# Antibody substitutions against a Bacteroidota DUF7683 domain-containing protein

Target sequence: METEVQRLISWFDKETDSLISEYNIEVLISLDELKTIFDPYPDDPLMYMVYDISPEIGVSLNKYFPFSFDFEKYSYQLDCFTAGT

Starting antibody Fv: VH: DVQLQESGPSLVKPSQTLSLTCSVTGDSITKRYWSWIRKFPGNRLEYMGYVSPDGKAKYNPSLKSRISITRDTSKNQYYLDLNSVTTEDTATYYCANGYFDYWGQGTLVTVSA VL: DIVLTQSPATLSVTPGNSVSLSCRASQSIRGRLHWYQQKSHESPRLLIKATSFLESGIPSRFSGSGSGTDFTLSINSVETEDFGMYFCQQYVTRHRTFGGGTKLEIK

Here is the predicted structure of the unmutated complex.
Amino acid sequence: METEVQRLISWFDKETDSLISEYNIEVLISLDELKTIFDPYPDDPLMYMVYDISPEIGVSLNKYFPFSFDFEKYSYQLDCFTAGT
Amino acid sequence: DVQLQESGPSLVKPSQTLSLTCSVTGDSITKRYWSWIRKFPGNRLEYMGYVSPDGKAKYNPSLKSRISITRDTSKNQYYLDLNSVTTEDTATYYCANGYFDYWGQGTLVTVSA
Amino acid sequence: DIVLTQSPATLSVTPGNSVSLSCRASQSIRGRLHWYQQKSHESPRLLIKATSFLESGIPSRFSGSGSGTDFTLSINSVETEDFGMYFCQQYVTRHRTFGGGTKLEIK
């Protein structure tokens, strides 16, 4: 059974570890495109886990949509939520 | 696939430094976050901290004055140092990837005089 | 400082019956919760990701649900291999926290 999900970029303050904000990317990039960029582990074929966004991954994501990364100040990750949260 | 193995002493005296090594195979330690976690005798799990892909570490605030997490990229290993241990630091210590999908087997460290 | 409260602390069940384990967060964690199983003498094993997504290789008798602050792990028709400790984990902060655990034991 397929579960509806929303995928987001979430970022945290490197000093406080607190979540700063989220950006929904569900309609901006497909799962197949994300798999190419992140190369997920085989046991997570739907990318439901949390994946860290490195500067190199950030460059790859920017090929699909604009996003202003600041890796000096923030750490970024790809999150996956159930839809309607 | 990804495998993690803890190594180090099983017995440490109070006031000394507990030092553990995690050897990683099947993934590069520079690509991910890597963590240390411990389980106390009462089965409570405590997240201790992590080392990031750029080599910086972050620690549980309860431990931050006593803990150091470092790595050696040439050996594909990362390390835990816990200073000034007491008997309350007796626990099974695990290394794990930042996704907590892959855990080491765990190593019991007893702090006893 | 997100506290996860698991209940009950111990749950005794006859194999074949179904159970539900509770995890309650001190504030909304927006579905950012994992469930782990730890059997005696084993490392923790990830069972359920992000509230409800079953990890590959985990039997379909396991399921997860919840939102906001209230989360449930359900085991339909408990088997003898299911006895052990169950932990929830929040990942809203990078220095994540675990619940106190529920021990599932044979009645």

The site on this DUF7683 domain-containing protein spans strands bearing Glu22, Asp79 and Phe81, a loop around Asp17, and a stretch from Asp39 to Ser54 that mixes acidic and hydrophobic residues. Numbering runs sequentially along each chain, without an antibody numbering scheme.

All structures and binding outcomes here are computed predictions, and none comes from an assay. Each step modifies the parent, the best design so far.

## Step 1: heavy-chain Y99K and Y102R, light-chain R30H and A50Y

Heavy-chain Tyr99 and Tyr102 rest on target Val50 and Tyr41, respectively. Light-chain Arg30 pairs with target Glu22, and Ala50 grazes target Cys80. Do these substitutions give the target a stronger partner?

Prediction: No, a far weaker one. The variant cannot be placed reliably. Losing aromatic packing and a salt bridge could both matter, but the effects are inseparable. The parent stays.

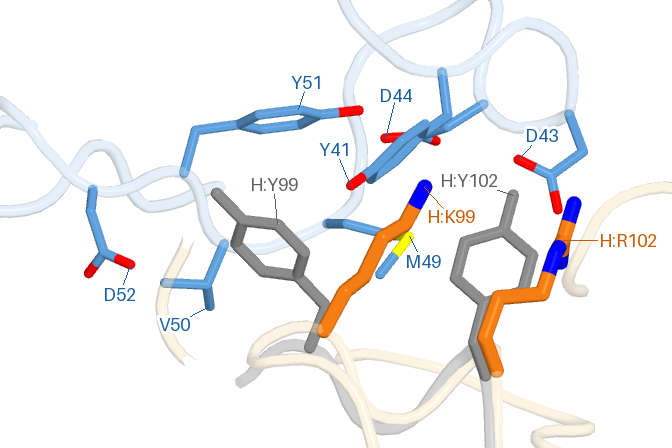
Heavy-chain Y99K and Y102R are overlaid on the parent's pose near target Tyr41 and Val50, with old side chains gray, new ones orange and target residues blue. Dashes in these pictures mark polar contacts in a single prediction; the text goes by what most predictions agree on, which may be fewer bonds.

## Step 2: light-chain R32T

Light-chain Arg32 forms salt bridges with target Glu22 and Asp79, hydrogen-bonds to Ser10 and lies against Phe81. Does threonine reduce affinity?

Prediction: Yes, it reduces it. No dependable pose emerges. Short, neutral threonine probably cannot replace an arginine spanning these acids. The parent stays.

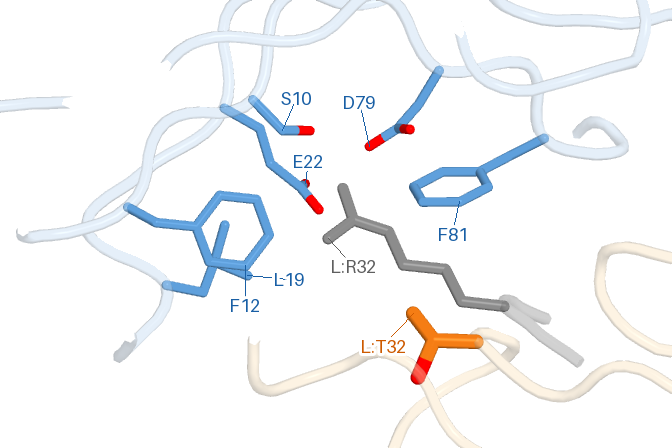
Light-chain R32T is shown with target Ser10, Glu22, Asp79 and Phe81.

## Step 3: heavy-chain R32G, light-chain R32Y, F53I and V92F

Heavy-chain Arg32 hydrogen-bonds to and leans on target Tyr41, while light-chain Arg32 bridges the target's acids. Light-chain Phe53 covers target Thr3, Val5, Tyr48 and Thr82; light-chain Val92 brushes target Phe12 and Leu19. What is the verdict?

Prediction: Unfavourable, with weaker binding. The pose is uncertain and the parent stays. Given step 2, losing light-chain Arg32 may be explanation enough, leaving the other substitutions unjudged.

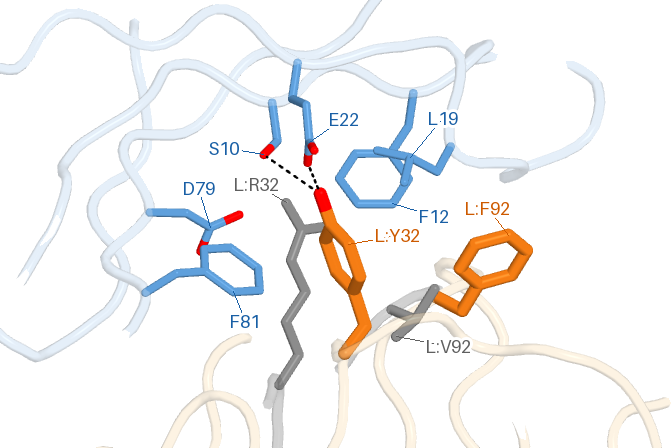
Light-chain R32Y and V92F appear with target Phe12, Leu19, Glu22 and Asp79.

## Step 4: light-chain G31R

Light-chain Gly31, in CDR-L1, has no lasting target contact. Does arginine improve complementarity?

Prediction: Yes, binding improves. The new side chain reaches target Thr85, while light-chain Phe53 gains target Cys80 and heavy-chain Tyr102 gains target Met49. The wider contact may outweigh heavy-chain Asp1 approaching the like-charged target Asp43. This becomes the parent.

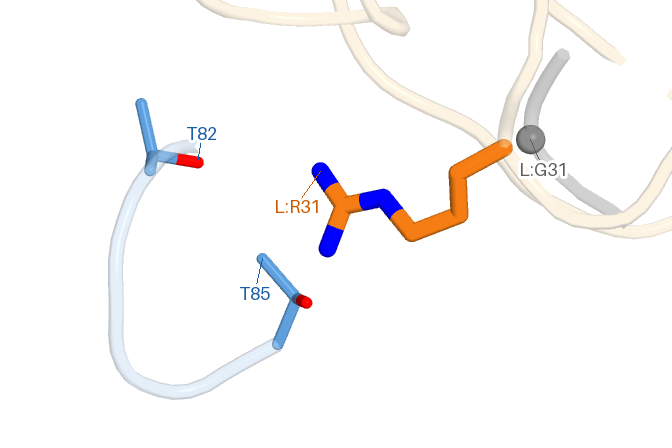
Light-chain G31R is shown near target Thr82 and Thr85, with the old binder overlaid on the new pose.

## Step 5: heavy-chain Y102F, light-chain S52Y

Heavy-chain Tyr102 contacts target Tyr41 and Met49 and hydrogen-bonds to Asp43. Light-chain Ser52 skims target Thr82. How does this pair look for binding?

Prediction: Poor; binding deteriorates. Heavy-chain Phe102 keeps only target Tyr41, and light-chain Tyr52 still just skims target Thr82. The missing hydroxyl at heavy-chain 102 is a plausible but unisolated cause. The parent stays.

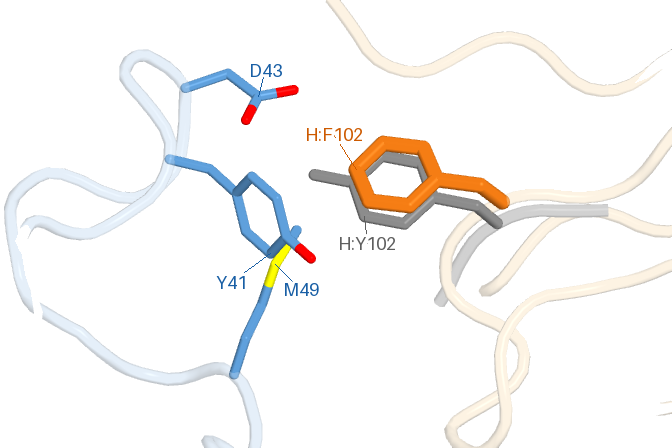
Heavy-chain Y102F is shown with target Tyr41, Asp43 and Met49.

## Step 6: heavy-chain R32E, light-chain R30L

Heavy-chain Arg32 holds target Tyr41, and light-chain Arg30 pairs with target Glu22. If built, would this variant beat the parent?

Prediction: Probably not; it would fall far short. Its placement is unreliable. Removing positive charges and adding a negative one likely suits this acidic surface badly. The parent stays.

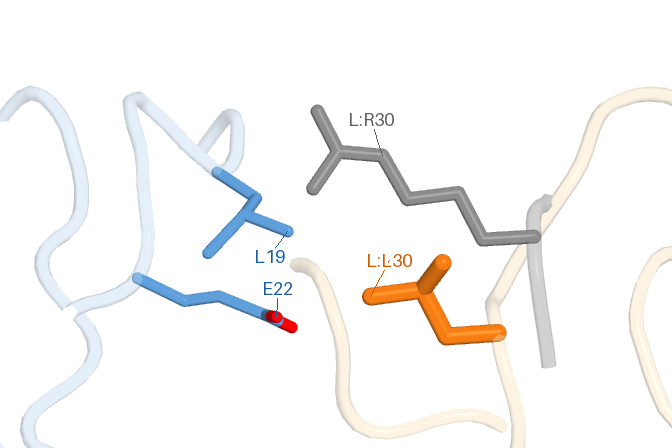
Light-chain R30L appears beside target Leu19 and Glu22.

## Step 7: heavy-chain R32G and K56S, light-chain F53I and H95P

Heavy-chain Arg32 engages target Tyr41; heavy-chain Lys56 has no persistent contact. Light-chain Phe53 covers the target patch around Tyr48, and the light-chain His95 backbone hydrogen-bonds to target Asp17. Does this set make a stronger partner?

Prediction: No, a much weaker one. No trustworthy pose results. Glycine removes an interacting side chain and proline lacks a backbone NH, though neither can be singled out. The parent stays.

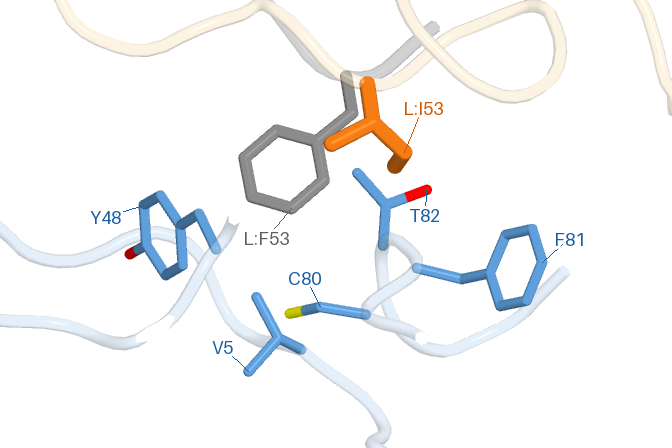
Light-chain F53I is overlaid on the parent's pose by target Val5, Tyr48 and Phe81.

## Step 8: heavy-chain F100A, light-chain E55M

Neither heavy-chain Phe100 nor light-chain Glu55 steadily touches the target, although the glutamate lies near target Asp43 in the starting design. Do these substitutions reduce affinity?

Prediction: No, they raise it. Neither new residue makes steady contact. However, light-chain Lys49 gains bonds to target Asp79 and the Cys80 backbone, and light-chain Arg31 reaches target Phe81, while light-chain Arg94 releases target Gln77. Reduced charge repulsion or a shift in CDR-H3 could be responsible. Both substitutions carry forward.

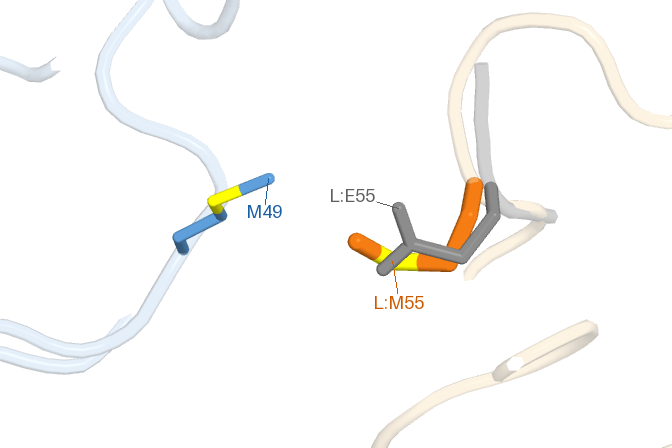
Light-chain E55M is shown near target Met49.

## Step 9: light-chain R31G

Light-chain Arg31 now lies against target Phe81 and Thr85, hydrogen-bonding to the latter. What is the verdict on restoring glycine?

Prediction: Neutral, with binding about unchanged. Glycine only grazes target Phe81. Despite step 4, the arginine seems dispensable in this background, and the contacts do not explain why. The parent keeps it.

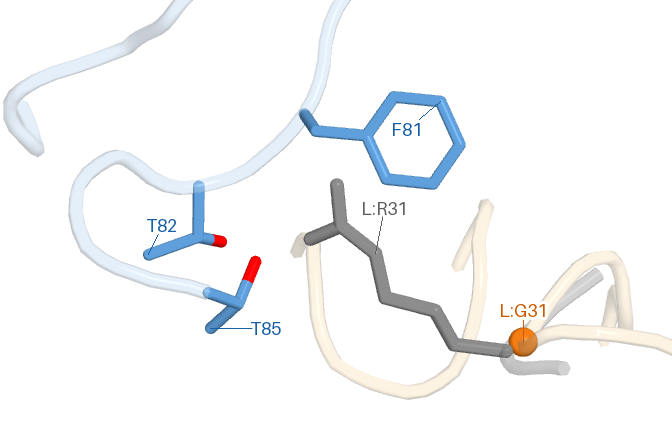
Light-chain R31G appears with target Phe81, Thr82 and Thr85.

## Step 10: heavy-chain Y50W

Heavy-chain Tyr50, in CDR-H2, touches and hydrogen-bonds to target Asp17. Does tryptophan improve complementarity?

Prediction: No, binding is roughly unchanged. Tryptophan makes no steady contact, light-chain His95 loses its bonds to target Asp17, and light-chain Arg94 loses its salt bridge to target Asp52. These interactions may contribute little overall. The parent stays.

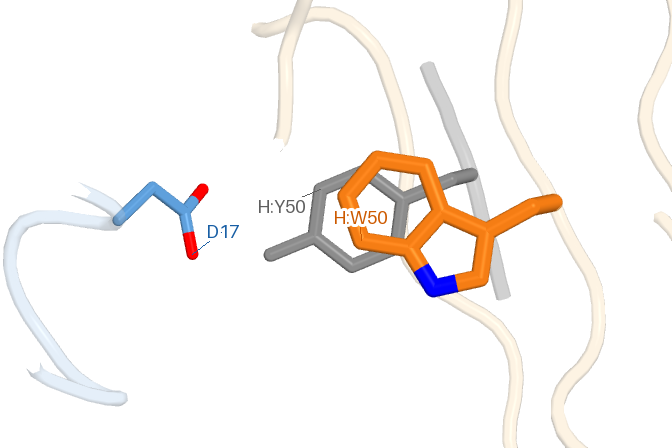
Heavy-chain Y50W is shown beside target Asp17.

## Step 11: heavy-chain N97P

Heavy-chain Asn97, at the base of CDR-H3, lightly touches target Tyr41. How does proline look?

Prediction: Unremarkable, with similar binding. Proline settles against target Tyr41 and light-chain Met55 reaches target Met49, apparently without net benefit. The parent stays.

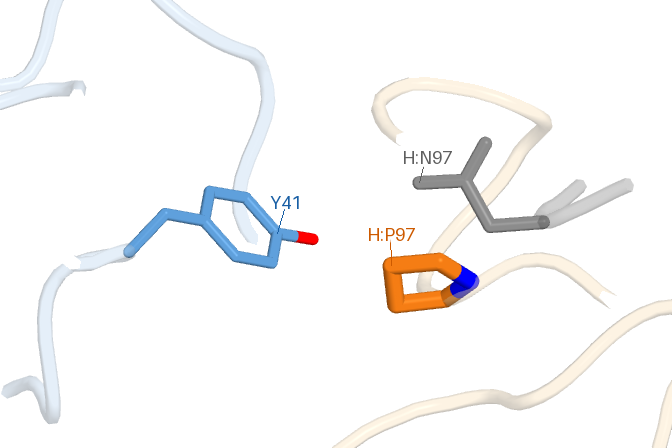
Heavy-chain N97P is shown beside target Tyr41.

## Step 12: heavy-chain D101A, light-chain F53I

Heavy-chain Asp101 brushes target Met49 and Val50. Light-chain Phe53 covers target Val5, Tyr48 and Cys80 through Thr82. Would this variant, if built, outbind the parent?

Prediction: Most likely, yes. Heavy-chain Ala101 and light-chain Met55 both meet target Met49. Light-chain Ile53 keeps the patch except target Thr82, which now hydrogen-bonds to light-chain Arg31. Closer nonpolar packing may explain the gain, though neither substitution is isolated. Both carry forward, so F53I need not be the culprit in steps 3 and 7.

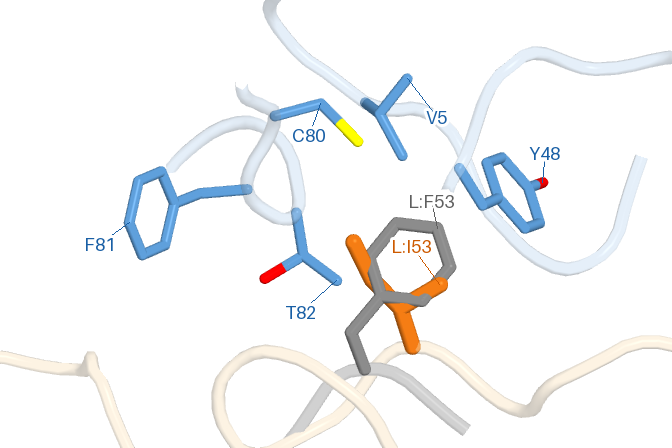
Light-chain F53I appears with target Val5, Tyr48, Cys80, Phe81 and Thr82.

## Step 13: light-chain Y91F

Light-chain Tyr91, in CDR-L3, hydrogen-bonds to target Asp79. Does phenylalanine make a stronger partner?

Prediction: No, a weaker one. The ring meets target Phe81 but cannot supply the hydrogen bond. Light-chain Ile53 and Val92 also lose packing on target Val5 and Leu19, respectively. The hydroxyl probably helps seat this parent, which stays.

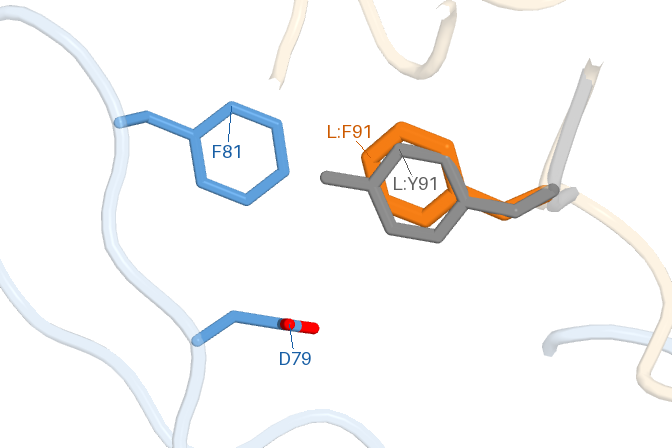
Light-chain Y91F is shown with target Asp79 and Phe81.

## Step 14: heavy-chain Y99S

Heavy-chain Tyr99, in CDR-H3, touches target Val50 and hydrogen-bonds to Asp52 and Gln77. Does serine reduce affinity?

Prediction: No, it raises it. Serine keeps only target Val50, which light-chain Tyr91 now also contacts. Light-chain Lys49 gains a bond to the target's Tyr48 backbone. A smaller residue may let its neighbours settle better, outweighing the lost hydrogen bonds. This becomes the parent.

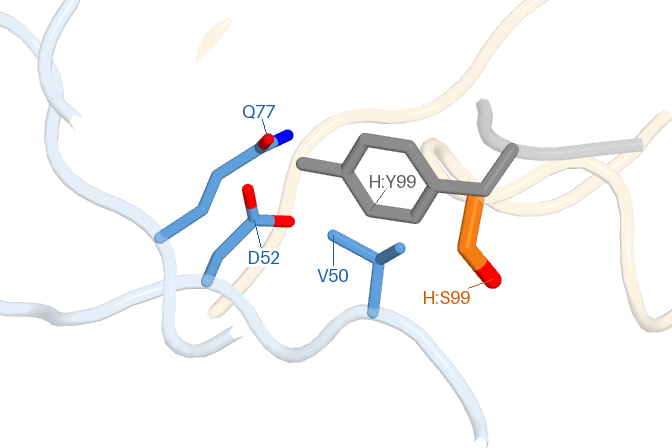
Heavy-chain Y99S appears with target Val50, Asp52 and Gln77.

## Step 15: heavy-chain P53L and A101D, light-chain K49V and V92F

Heavy-chain Pro53 has no steady contact, and heavy-chain Ala101 touches target Met49. Light-chain Lys49, in the framework, bonds to target Asp79 and the Tyr48 and Cys80 backbones. Light-chain Val92 meets target Leu19 through packing and a backbone hydrogen bond. What is the verdict?

Prediction: Favourable; binding improves. Heavy-chain Leu53 reaches target Ser54, and the restored heavy-chain Asp101 keeps target Met49 while hydrogen-bonding to the Val50 backbone. Light-chain Val49 and Phe92 rest on target Tyr48 and Leu19, respectively. Light-chain Leu46, Met55 and Ser56 gain contacts along the target's Asp44–Met49 loop.

This broader packing may offset the lost polar contacts, including those of heavy-chain Tyr102 and light-chain Tyr91. All four substitutions carry forward, with no individual credit.

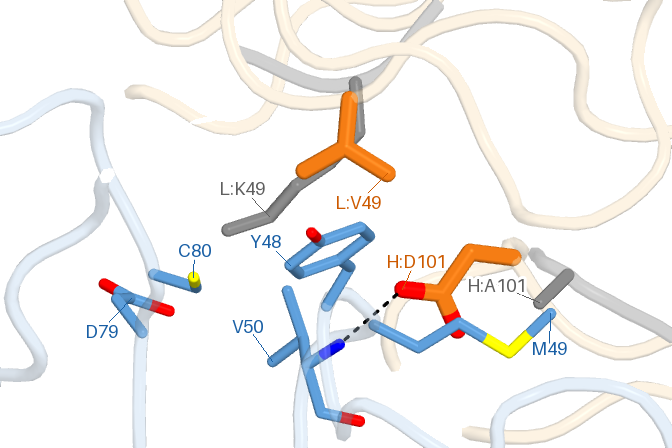
Light-chain K49V and heavy-chain A101D are shown with target Tyr48, Met49, Val50 and Asp79.

## Step 16: heavy-chain K31S, light-chain I53L

Heavy-chain Lys31 skims target Asp52 and Ser54. Light-chain Ile53 covers target Val5, Tyr48 and Cys80 through Thr82. Does this pair improve complementarity?

Prediction: No, binding is about the same. Serine remains peripheral, and leucine covers the same patch plus target Thr3, suggesting that either aliphatic residue fits. The parent stays.

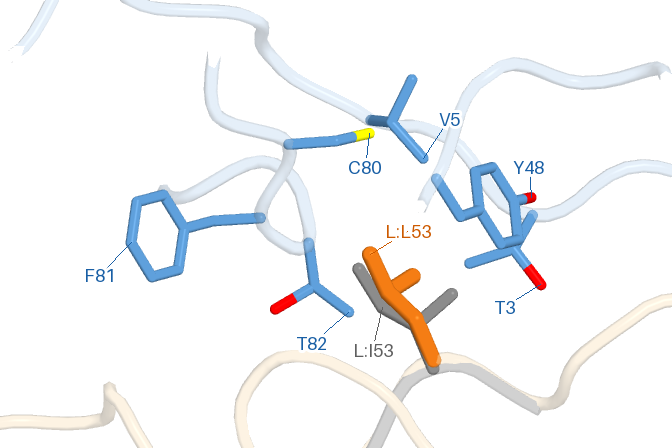
Light-chain I53L appears with target Thr3, Val5, Tyr48 and Phe81.

## The resulting design

The best design comes from step 15, with a confidently modelled interface and far better predicted binding than the start. It carries heavy-chain P53L, Y99S and F100A, and light-chain G31R, K49V, F53I, E55M and V92F.

Final sequence: VH: DVQLQESGPSLVKPSQTLSLTCSVTGDSITKRYWSWIRKFPGNRLEYMGYVSLDGKAKYNPSLKSRISITRDTSKNQYYLDLNSVTTEDTATYYCANGSADYWGQGTLVTVSA VL: DIVLTQSPATLSVTPGNSVSLSCRASQSIRRRLHWYQQKSHESPRLLIVATSILMSGIPSRFSGSGSGTDFTLSINSVETEDFGMYFCQQYFTRHRTFGGGTKLEIK

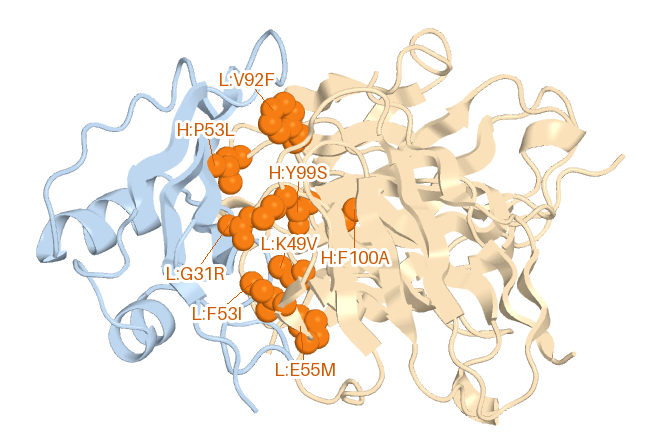
The final complex shows the target in pale blue, the binder in pale orange and side chains that differ from the start as orange spheres.

## What this target wants

The predictions favor arginine at light-chain 32, facing target Glu22 and Asp79. They also favor keeping light-chain Arg30 by target Glu22 and heavy-chain Arg32 on target Tyr41, although these are only ever replaced alongside other residues.

Around target Val5, Tyr48, Met49 and Phe81, the favored surface is nonpolar: isoleucine or leucine at light-chain 53, with Val49 and Met55 on the same chain, each supported as part of a combination. Beside target Val50, serine is preferred to tyrosine at heavy-chain 99.

The predictions discourage stripping away the interface arginines or removing the hydroxyl of light-chain Tyr91, and less certainly that of heavy-chain Tyr102, even though both tyrosines eventually lose their hydrogen bonds. Added acids call for care on this acidic target, but heavy-chain Asp101 suggests that one can fit where it finds a backbone partner.